User: The target is aminoacyl-tRNA hydrolase from Trachymyrmex septentrionalis.

Target sequence: MYSKRKKKFRMIKKRVALDEYVFYSILNTDIPMELGVAASMITRGILCLYNKLVIDRIKNPYIVQWHSGEHIIVLRGYNHKHLKYLKNETKFVALGTHATYHRWYHNRIMLVLSVFGRKEEIENVFDRLSYLR

Starting nanobody, numbered sequentially along its chain: QVQLQESGGGLVQAGGSLRLSCAASGTRVSISVMGWYRQAPGKEREFVATIFRSGSTEYADSVKGRFTISRDNAKNTVYLQMNSLKPEDTAVYYCAVLLFRIRPTTYWGQGTQVTVSS

This is the structural model for those sequences.
Amino acid sequence: MYSKRKKKFRMIKKRVALDEYVFYSILNTDIPMELGVAASMITRGILCLYNKLVIDRIKNPYIVQWHSGEHIIVLRGYNHKHLKYLKNETKFVALGTHATYHRWYHNRIMLVLSVFGRKEEIENVFDRLSYLR
Amino acid sequence: QVQLQESGGGLVQAGGSLRLSCAASGTRVSISVMGWYRQAPGKEREFVATIFRSGSTEYADSVKGRFTISRDNAKNTVYLQMNSLKPEDTAVYYCAVLLFRIRPTTYWGQGTQVTVSS
């Protein structure tokens, strides 16, 4: 009877390391950007999202866990409407999202969608997207 | 040097049609984000239409179904076909190109006047 409690404590210590948290960056490929501009927009989107999550008391522990692997996955989005659709699809499963826009008077174009969360919960939203090559 | 030259403006009766042209140099319309904007007297410049690299388009709600943006890559020219014109469409129409070379930069033409009489 007493040996079962020691097994239970060891099982609890192992579970925290199994969760994987990731950033996804979805680039609007309908906007022709030189490589440096695209890299800058991707970086800004992730930094904005990261900063929002770091200061959020509920979500900060997931950023702490994310630092163990620091995984960032960059994908191709088809156009502005596609990125808007993906943002809507991720809002209930992601821990955070951030849309990077270019404003052109009263029009705006989504350039990058940044998403953070548990990989198992969000990866299926992006399963048909190609990597940025 | 990016330059945009609009043409095709003028006076037209309500219900009529007009086609604006925008000849571009210093960039290729086939790989650019091109658009049309308009400005009525005393108002801010407003979005009309955009054509993206893939050829996909977006329109302001006030012109959907009446206006069509298109391009001719061989002539390096963008068009705005305006049908069922209304007095409210009276404005100076500007061609624009949005480029993402070093940073997002918009280049404008000088504009062409469209006047719709009732």

Reply: All structures and changes in binding here come from prediction, not measurement.

User: What do Arg53→Lys and Ser54→Glu do in the binder's CDR2?

Reply: They are predicted to weaken binding greatly. Originally, Arg53 hydrogen-bonds to the backbone of target Thr29, and Ser54 to target Asp30. The variant has no reliable pose, so its contacts are unknown. Glutamate might repel Asp30, but the edits cannot be judged separately. The starting design stays.

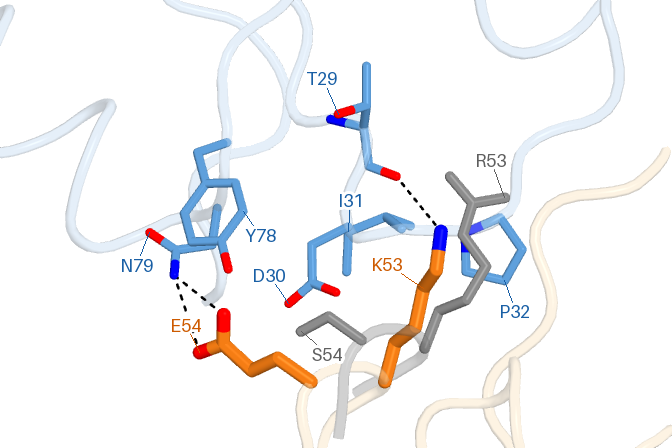
Arg53→Lys and Ser54→Glu near target Thr29, Asp30 and Pro32, with old side chains gray, new ones orange and target residues blue. These views use one predicted model apiece and draw its polar contacts as dashes; the description keeps to bonds found in a majority of the models.

User: What about Ser54→Arg with Ile102→Asn in CDR3?

Reply: Predicted affinity is about the same, and neither edit is kept. Arg54 retains a backbone hydrogen bond to target Asp30 and adds bonds to target Thr29 and Tyr78. However, it loses serine's side-chain bond and approaches the target's positive Arg76, so gains and costs may cancel. Binder position 102 only grazes the target either way.

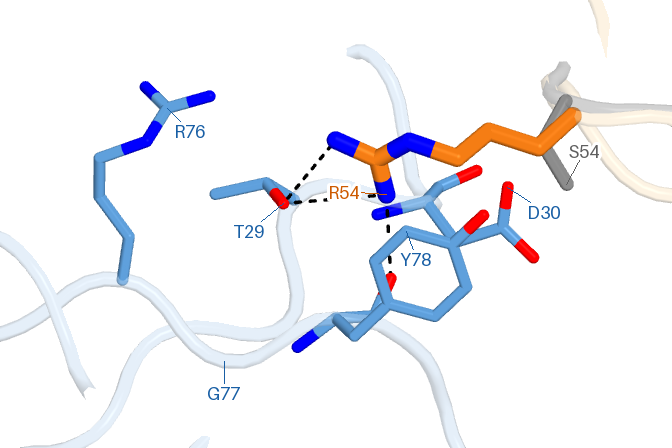
Ser54→Arg beside target Thr29, Asp30, Arg76 and Tyr78.

User: And Ser56→Lys with Leu98→Ile?

Reply: This variant is expected to be a much weaker binder and is dropped. Ser56 had hydrogen-bonded to target Asp30, while Leu98 lay against target His102 and Trp104. Losing the hydroxyl or moving the side-chain branch could disturb those contacts, but there is no dependable pose to tell.

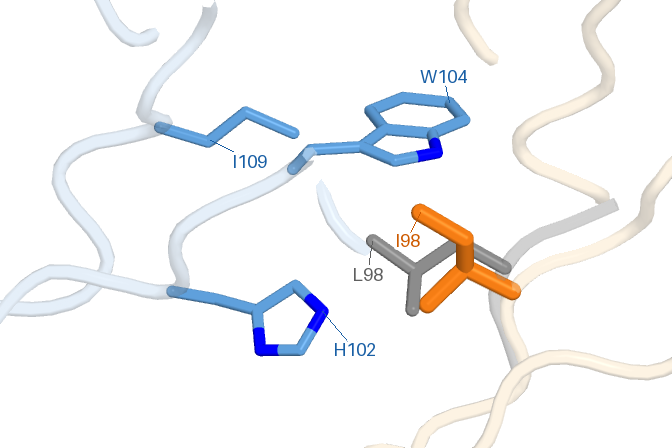
Leu98→Ile near target His102, Trp104 and Ile109.

User: How does Thr106→Asp fare alone?

Reply: The modelled interface improves, making this the best design so far. Both side chains at this CDR3 position rest against target Trp104 and hydrogen-bond to it, so the contacts do not reveal why. A carboxylate may be a better acceptor for the indole NH than a hydroxyl is.

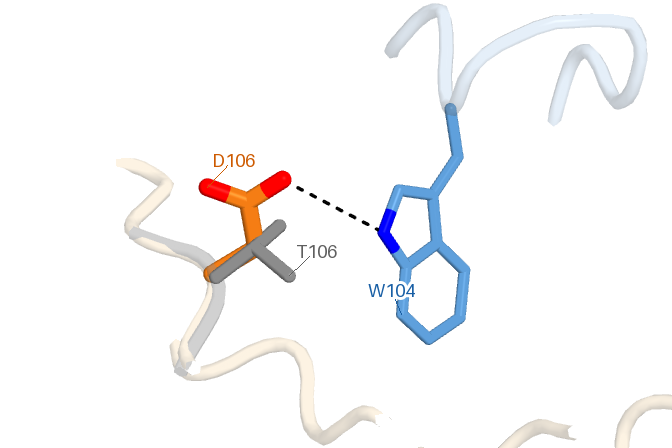
Thr106→Asp beside target Trp104.

User: What happens with Ile31→Lys in CDR1 and Phe100→Gln in CDR3?

Reply: Predicted affinity is lower, so both are discarded. The binder's Phe100 sits among target Ile31, Met33, Val37, His102 and Leu111. Glutamine keeps the backbone bond to target Glu34 and adds a hydrogen bond to His102, but covers less of this largely hydrophobic patch. That is the likelier cost, since binder position 31 only brushes the target, though neither edit is isolated.

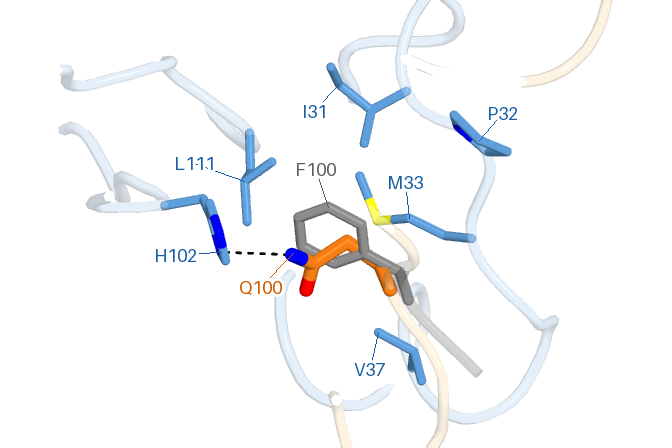
Phe100→Gln among target Ile31, Met33, Val37, His102 and Leu111.

User: What about Arg53→Lys paired with Arg103→Thr?

Reply: The pair is predicted to strengthen binding and joins Asp106 in the best design so far. Lys53 still touches target Pro32 and bonds through its backbone to target Asp30, but lacks arginine's bond to target Thr29. In CDR3, Arg103 skimmed target Val37, whereas Thr103 makes no consistent contact. These contacts do not explain the gain.

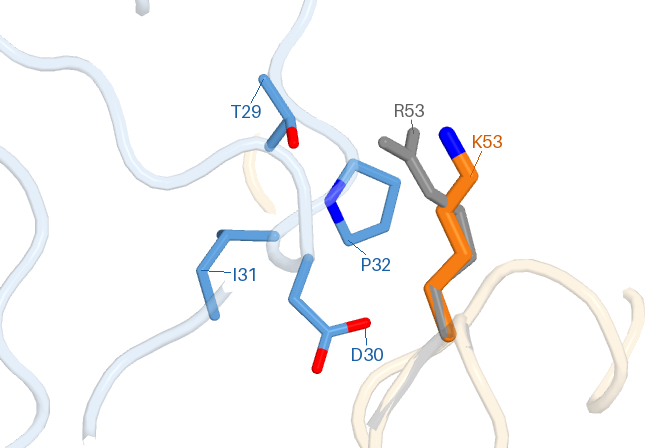
Arg53→Lys beside target Thr29, Asp30, Ile31 and Pro32.

User: Suppose the next edits are Lys53→Arg and Asp106→Thr?

Reply: The modelled interface deteriorates sharply. Arg53 regains its bond to target Thr29, but Thr106 scarcely reaches target Trp104, where aspartate had a hydrogen bond. Binder Ala96 also loses contact with that ring. Thr103 without its companions evidently does not preserve the gains, and Lys53 and Asp106 stay.

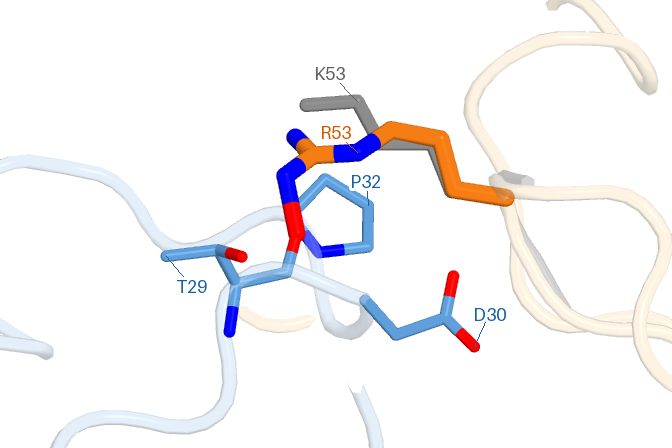
Lys53→Arg near target Thr29, Asp30 and Pro32.

User: How do Ile31→Ala, Val33→Leu and Ile102→Tyr do together?

Reply: They are expected to hurt badly, and none is kept. The original residues make only glancing contacts: binder Ile31 and Val33 near target Pro32, and binder Ile102 near target Glu34 and Val37. The variant cannot be placed on the target with confidence, leaving the cause unresolved.

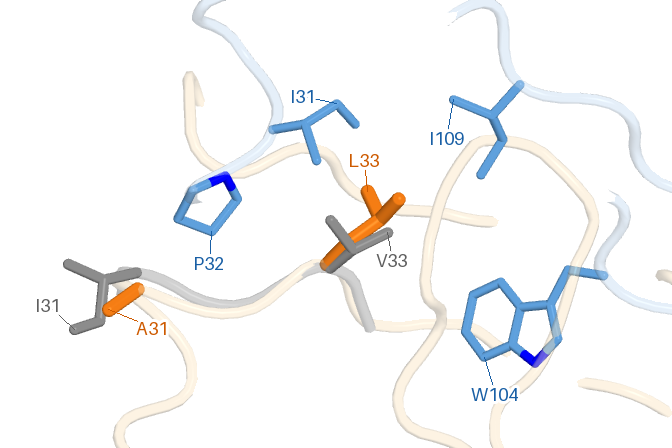
Val33→Leu and Ile31→Ala, laid onto the earlier design's pose, near target Ile31, Pro32, Trp104 and Ile109.

User: And Phe52→Leu with Arg101→Pro?

Reply: Predicted affinity is far lower, so the pair is rejected. Phe52 in CDR2 had covered target Asp30, Ile31 and Ile109, while Arg101 in CDR3 lay along target Glu34. No trustworthy pose emerges. Leucine offers less surface than the ring and proline restricts the backbone, so either could contribute.

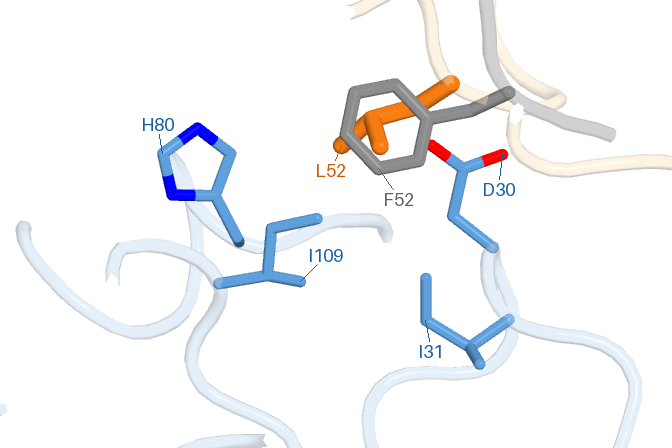
Phe52→Leu near target Asp30, Ile31, His80 and Ile109.

User: What does Val33→Leu do by itself?

Reply: It is predicted to weaken binding and is not adopted here. Where valine made only light contact, leucine presses against target Trp104 and Ile109. Meanwhile, binder Phe52 loses target Ile109 and binder Lys53 loses target Pro32. In these surroundings, the larger side chain may displace its neighbours.

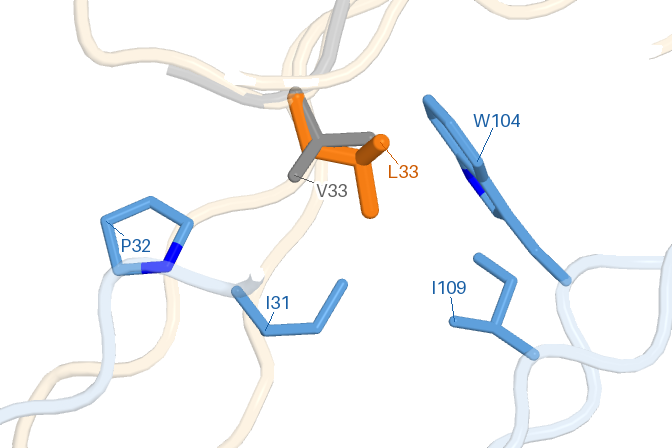
Val33→Leu among target Ile31, Pro32, Trp104 and Ile109.

User: What about Val33→Leu with Leu98→Ala and Pro104→Val?

Reply: This variant is expected to be a stronger binder and becomes the best design so far. Leu33 now meets target Ile31 and Ile109, and the smaller Ala98 still contacts target His102 and Trp104. The binder's Val104 touches His102 more lightly than proline did, while its framework Glu44 gains a hydrogen bond to target His106. Since Leu33 alone was unfavorable, the accompanying edits matter. Ala98 may make room for it, but Val104's share cannot be separated.

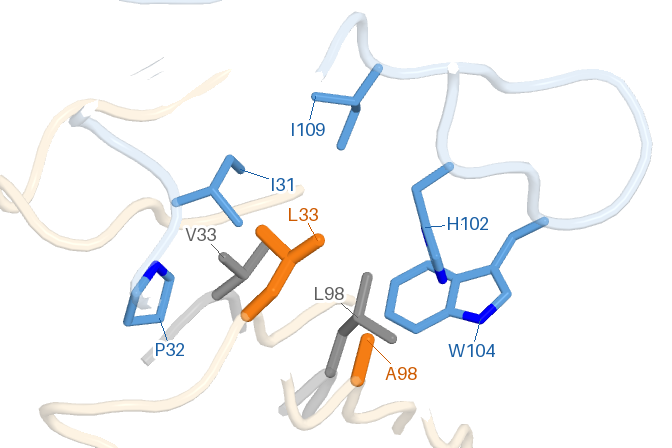
Val33→Leu and Leu98→Ala near target Ile31, His102, Trp104 and Ile109.

User: How about Ser32→Leu, Glu58→Thr and Thr103→Asn?

Reply: The modelled interface deteriorates greatly, and all are dropped. Glu58 in CDR2 had a hydrogen bond to target His80 and a salt bridge to target Lys81; the shorter, neutral threonine makes neither. Binder positions 32 and 103 have little target contact before or after, which makes Glu58 the main suspect without proving it.

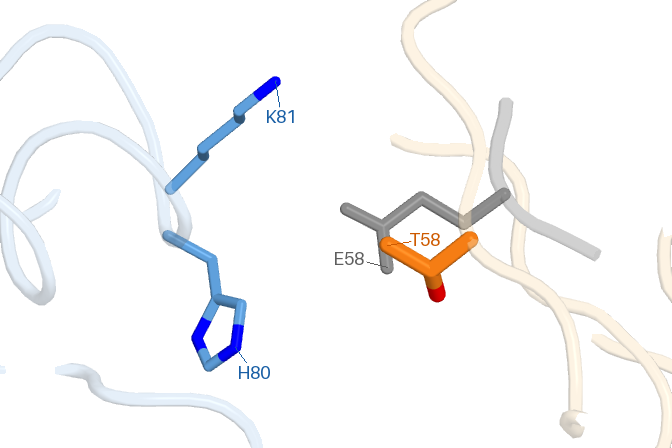
Glu58→Thr beside target His80 and Lys81.

User: What is the effect of Ile102→Tyr alone?

Reply: It is expected to hurt, so isoleucine stays. Either side chain only grazes target Glu34 and Val37, and binder Leu33 even gains contact with target Trp104. The contacts offer no clear reason for the decline.

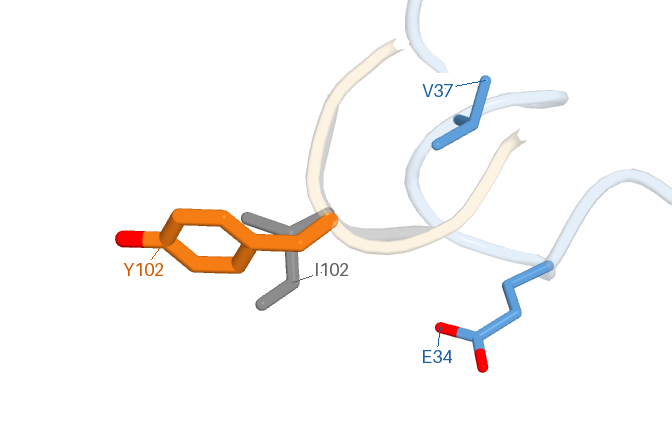
Ile102→Tyr near target Glu34 and Val37.

User: And Leu33→Met, Ser54→Asp and Thr103→Ser?

Reply: Together they are predicted to weaken binding substantially and are not carried forward. Met33 adds contact with target Trp104, and Ser103 remains peripheral. Asp54 gains a hydrogen bond to target Asn79, but puts a negative charge beside target Asp30, where serine's hydroxyl had bonded. Binder Phe52 also loses target Asp30 and Ile31. Repulsion would fit the earlier Glu54 variant too, although neither acidic edit appears alone.

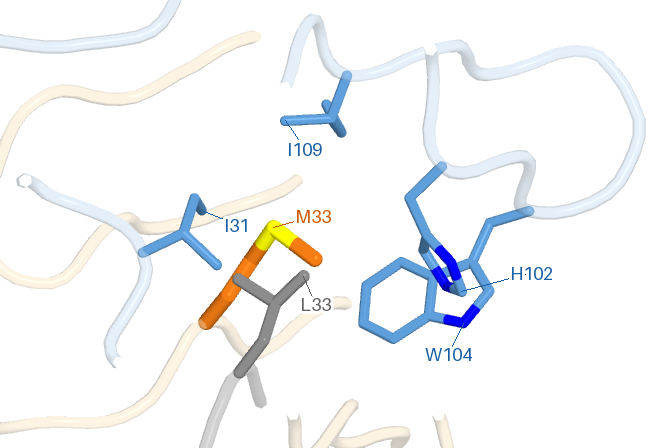
Leu33→Met among target Ile31, His102, Trp104 and Ile109.

User: What does Arg101→Phe do?

Reply: Predicted affinity is lower, and arginine is retained. Phenylalanine still lies against target Glu34 but cannot form arginine's salt bridge with it. This single edit suggests that the positive charge matters beyond simply covering the surface.

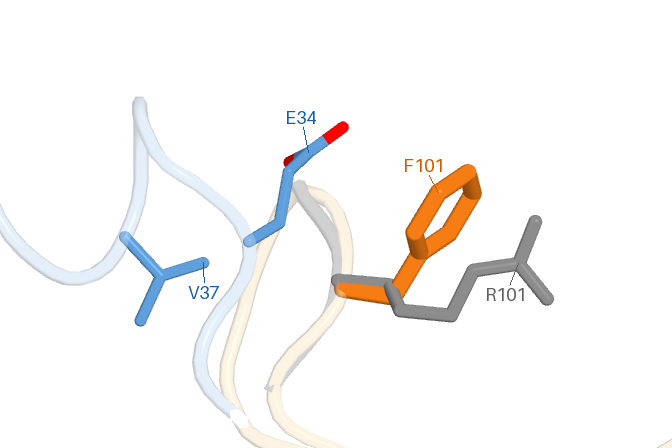
Arg101→Phe beside target Glu34 and Val37.

User: How do Leu33→Phe, Ala98→Glu and Ile102→Arg fare?

Reply: The result is expected to be a far weaker binder and is set aside. Glu98 gains a hydrogen bond to target His102, and the backbone of binder Arg102 bonds to target Glu34. But Phe33 loses leucine's contact with target Ile109, and the framework loses links to target Tyr105, His106 and Asn107. Added bulk at binder positions 33 and 98 may shift the framework away.

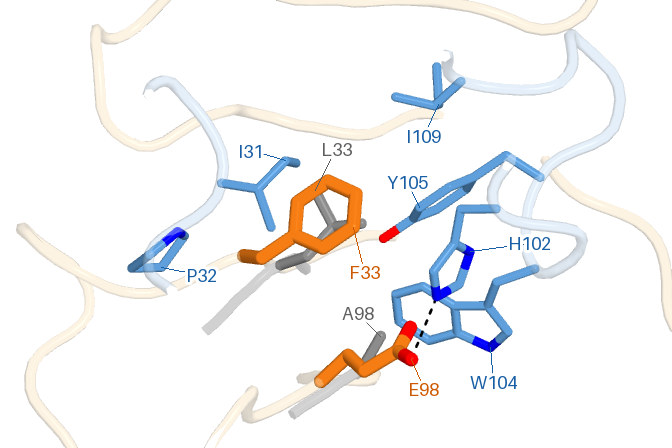
Leu33→Phe and Ala98→Glu near target Ile31, His102, Trp104, Tyr105 and Ile109.

User: What about Lys53→Arg with Val104→Ser?

Reply: The pair is expected to hurt considerably, so neither is kept. Arg53 again bonds to the backbone of target Thr29, and binder Ser104, like valine, makes only faint contact. Elsewhere, binder Arg101 loses its salt bridge to target Glu34, and framework Tyr37 and Trp108 lose links to target Asn107 and Trp104, respectively. Those losses may outweigh the added bond, though which edit causes them is unclear.

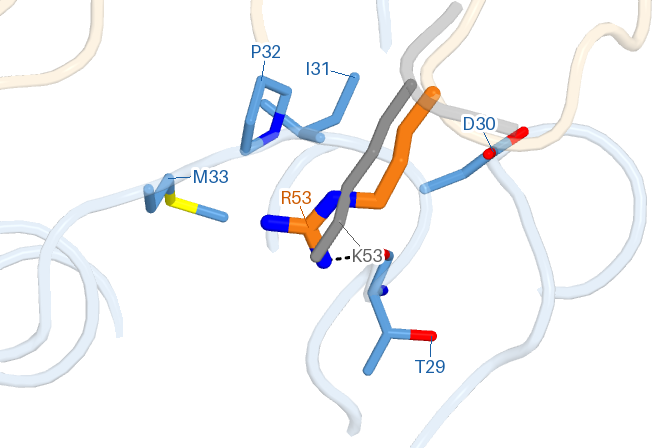
Lys53→Arg beside target Thr29, Asp30, Pro32 and Met33.

User: Which design is best overall?

Reply: It is the one carrying Val33→Leu, Arg53→Lys, Leu98→Ala, Arg103→Thr, Pro104→Val and Thr106→Asp. Its predicted affinity is far higher than the starting design's, and its interface is modelled with confidence.

Final sequence: QVQLQESGGGLVQAGGSLRLSCAASGTRVSISLMGWYRQAPGKEREFVATIFKSGSTEYADSVKGRFTISRDNAKNTVYLQMNSLKPEDTAVYYCAVALFRITVTDYWGQGTQVTVSS

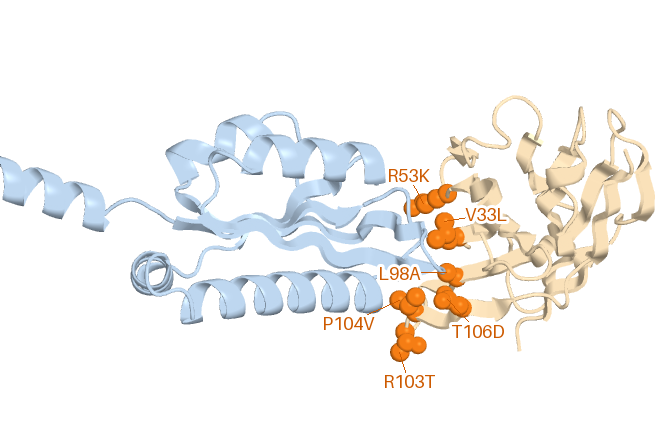
The whole final complex, with the target pale blue, the binder pale orange and side chains that differ from the start as orange spheres.

User: What does this target want from a binder?

Reply: The predictions favor a hydrophobic centre, with binder Phe100 in the patch around target Met33, Val37 and Leu111, and binder Phe52 and Leu33 over target Ile31 and Ile109. Leu33 is favored only in the company of Ala98 and Val104. Binder Asp106 hydrogen-bonds to target His102 and Trp104, while the framework aromatics Tyr37 and Trp108 cover target Trp104 and Tyr105.

Around that centre, they favor complementary polar groups: small hydroxyls at binder positions 54 and 56 for target Asp30, acidic Glu58 for target His80 and Lys81, and basic Arg101 for target Glu34. Lysine is preferred to arginine at binder position 53, though only on evidence from combined edits.

The predictions argue against tyrosine at binder position 102 and against losing the charge at 101. Less directly, they disfavor an acid at 54, removing the acid at 58 or the rings at 52 and 100, and enlarging 33 and 98 together. An added contact is often a poor trade when established ones are lost elsewhere.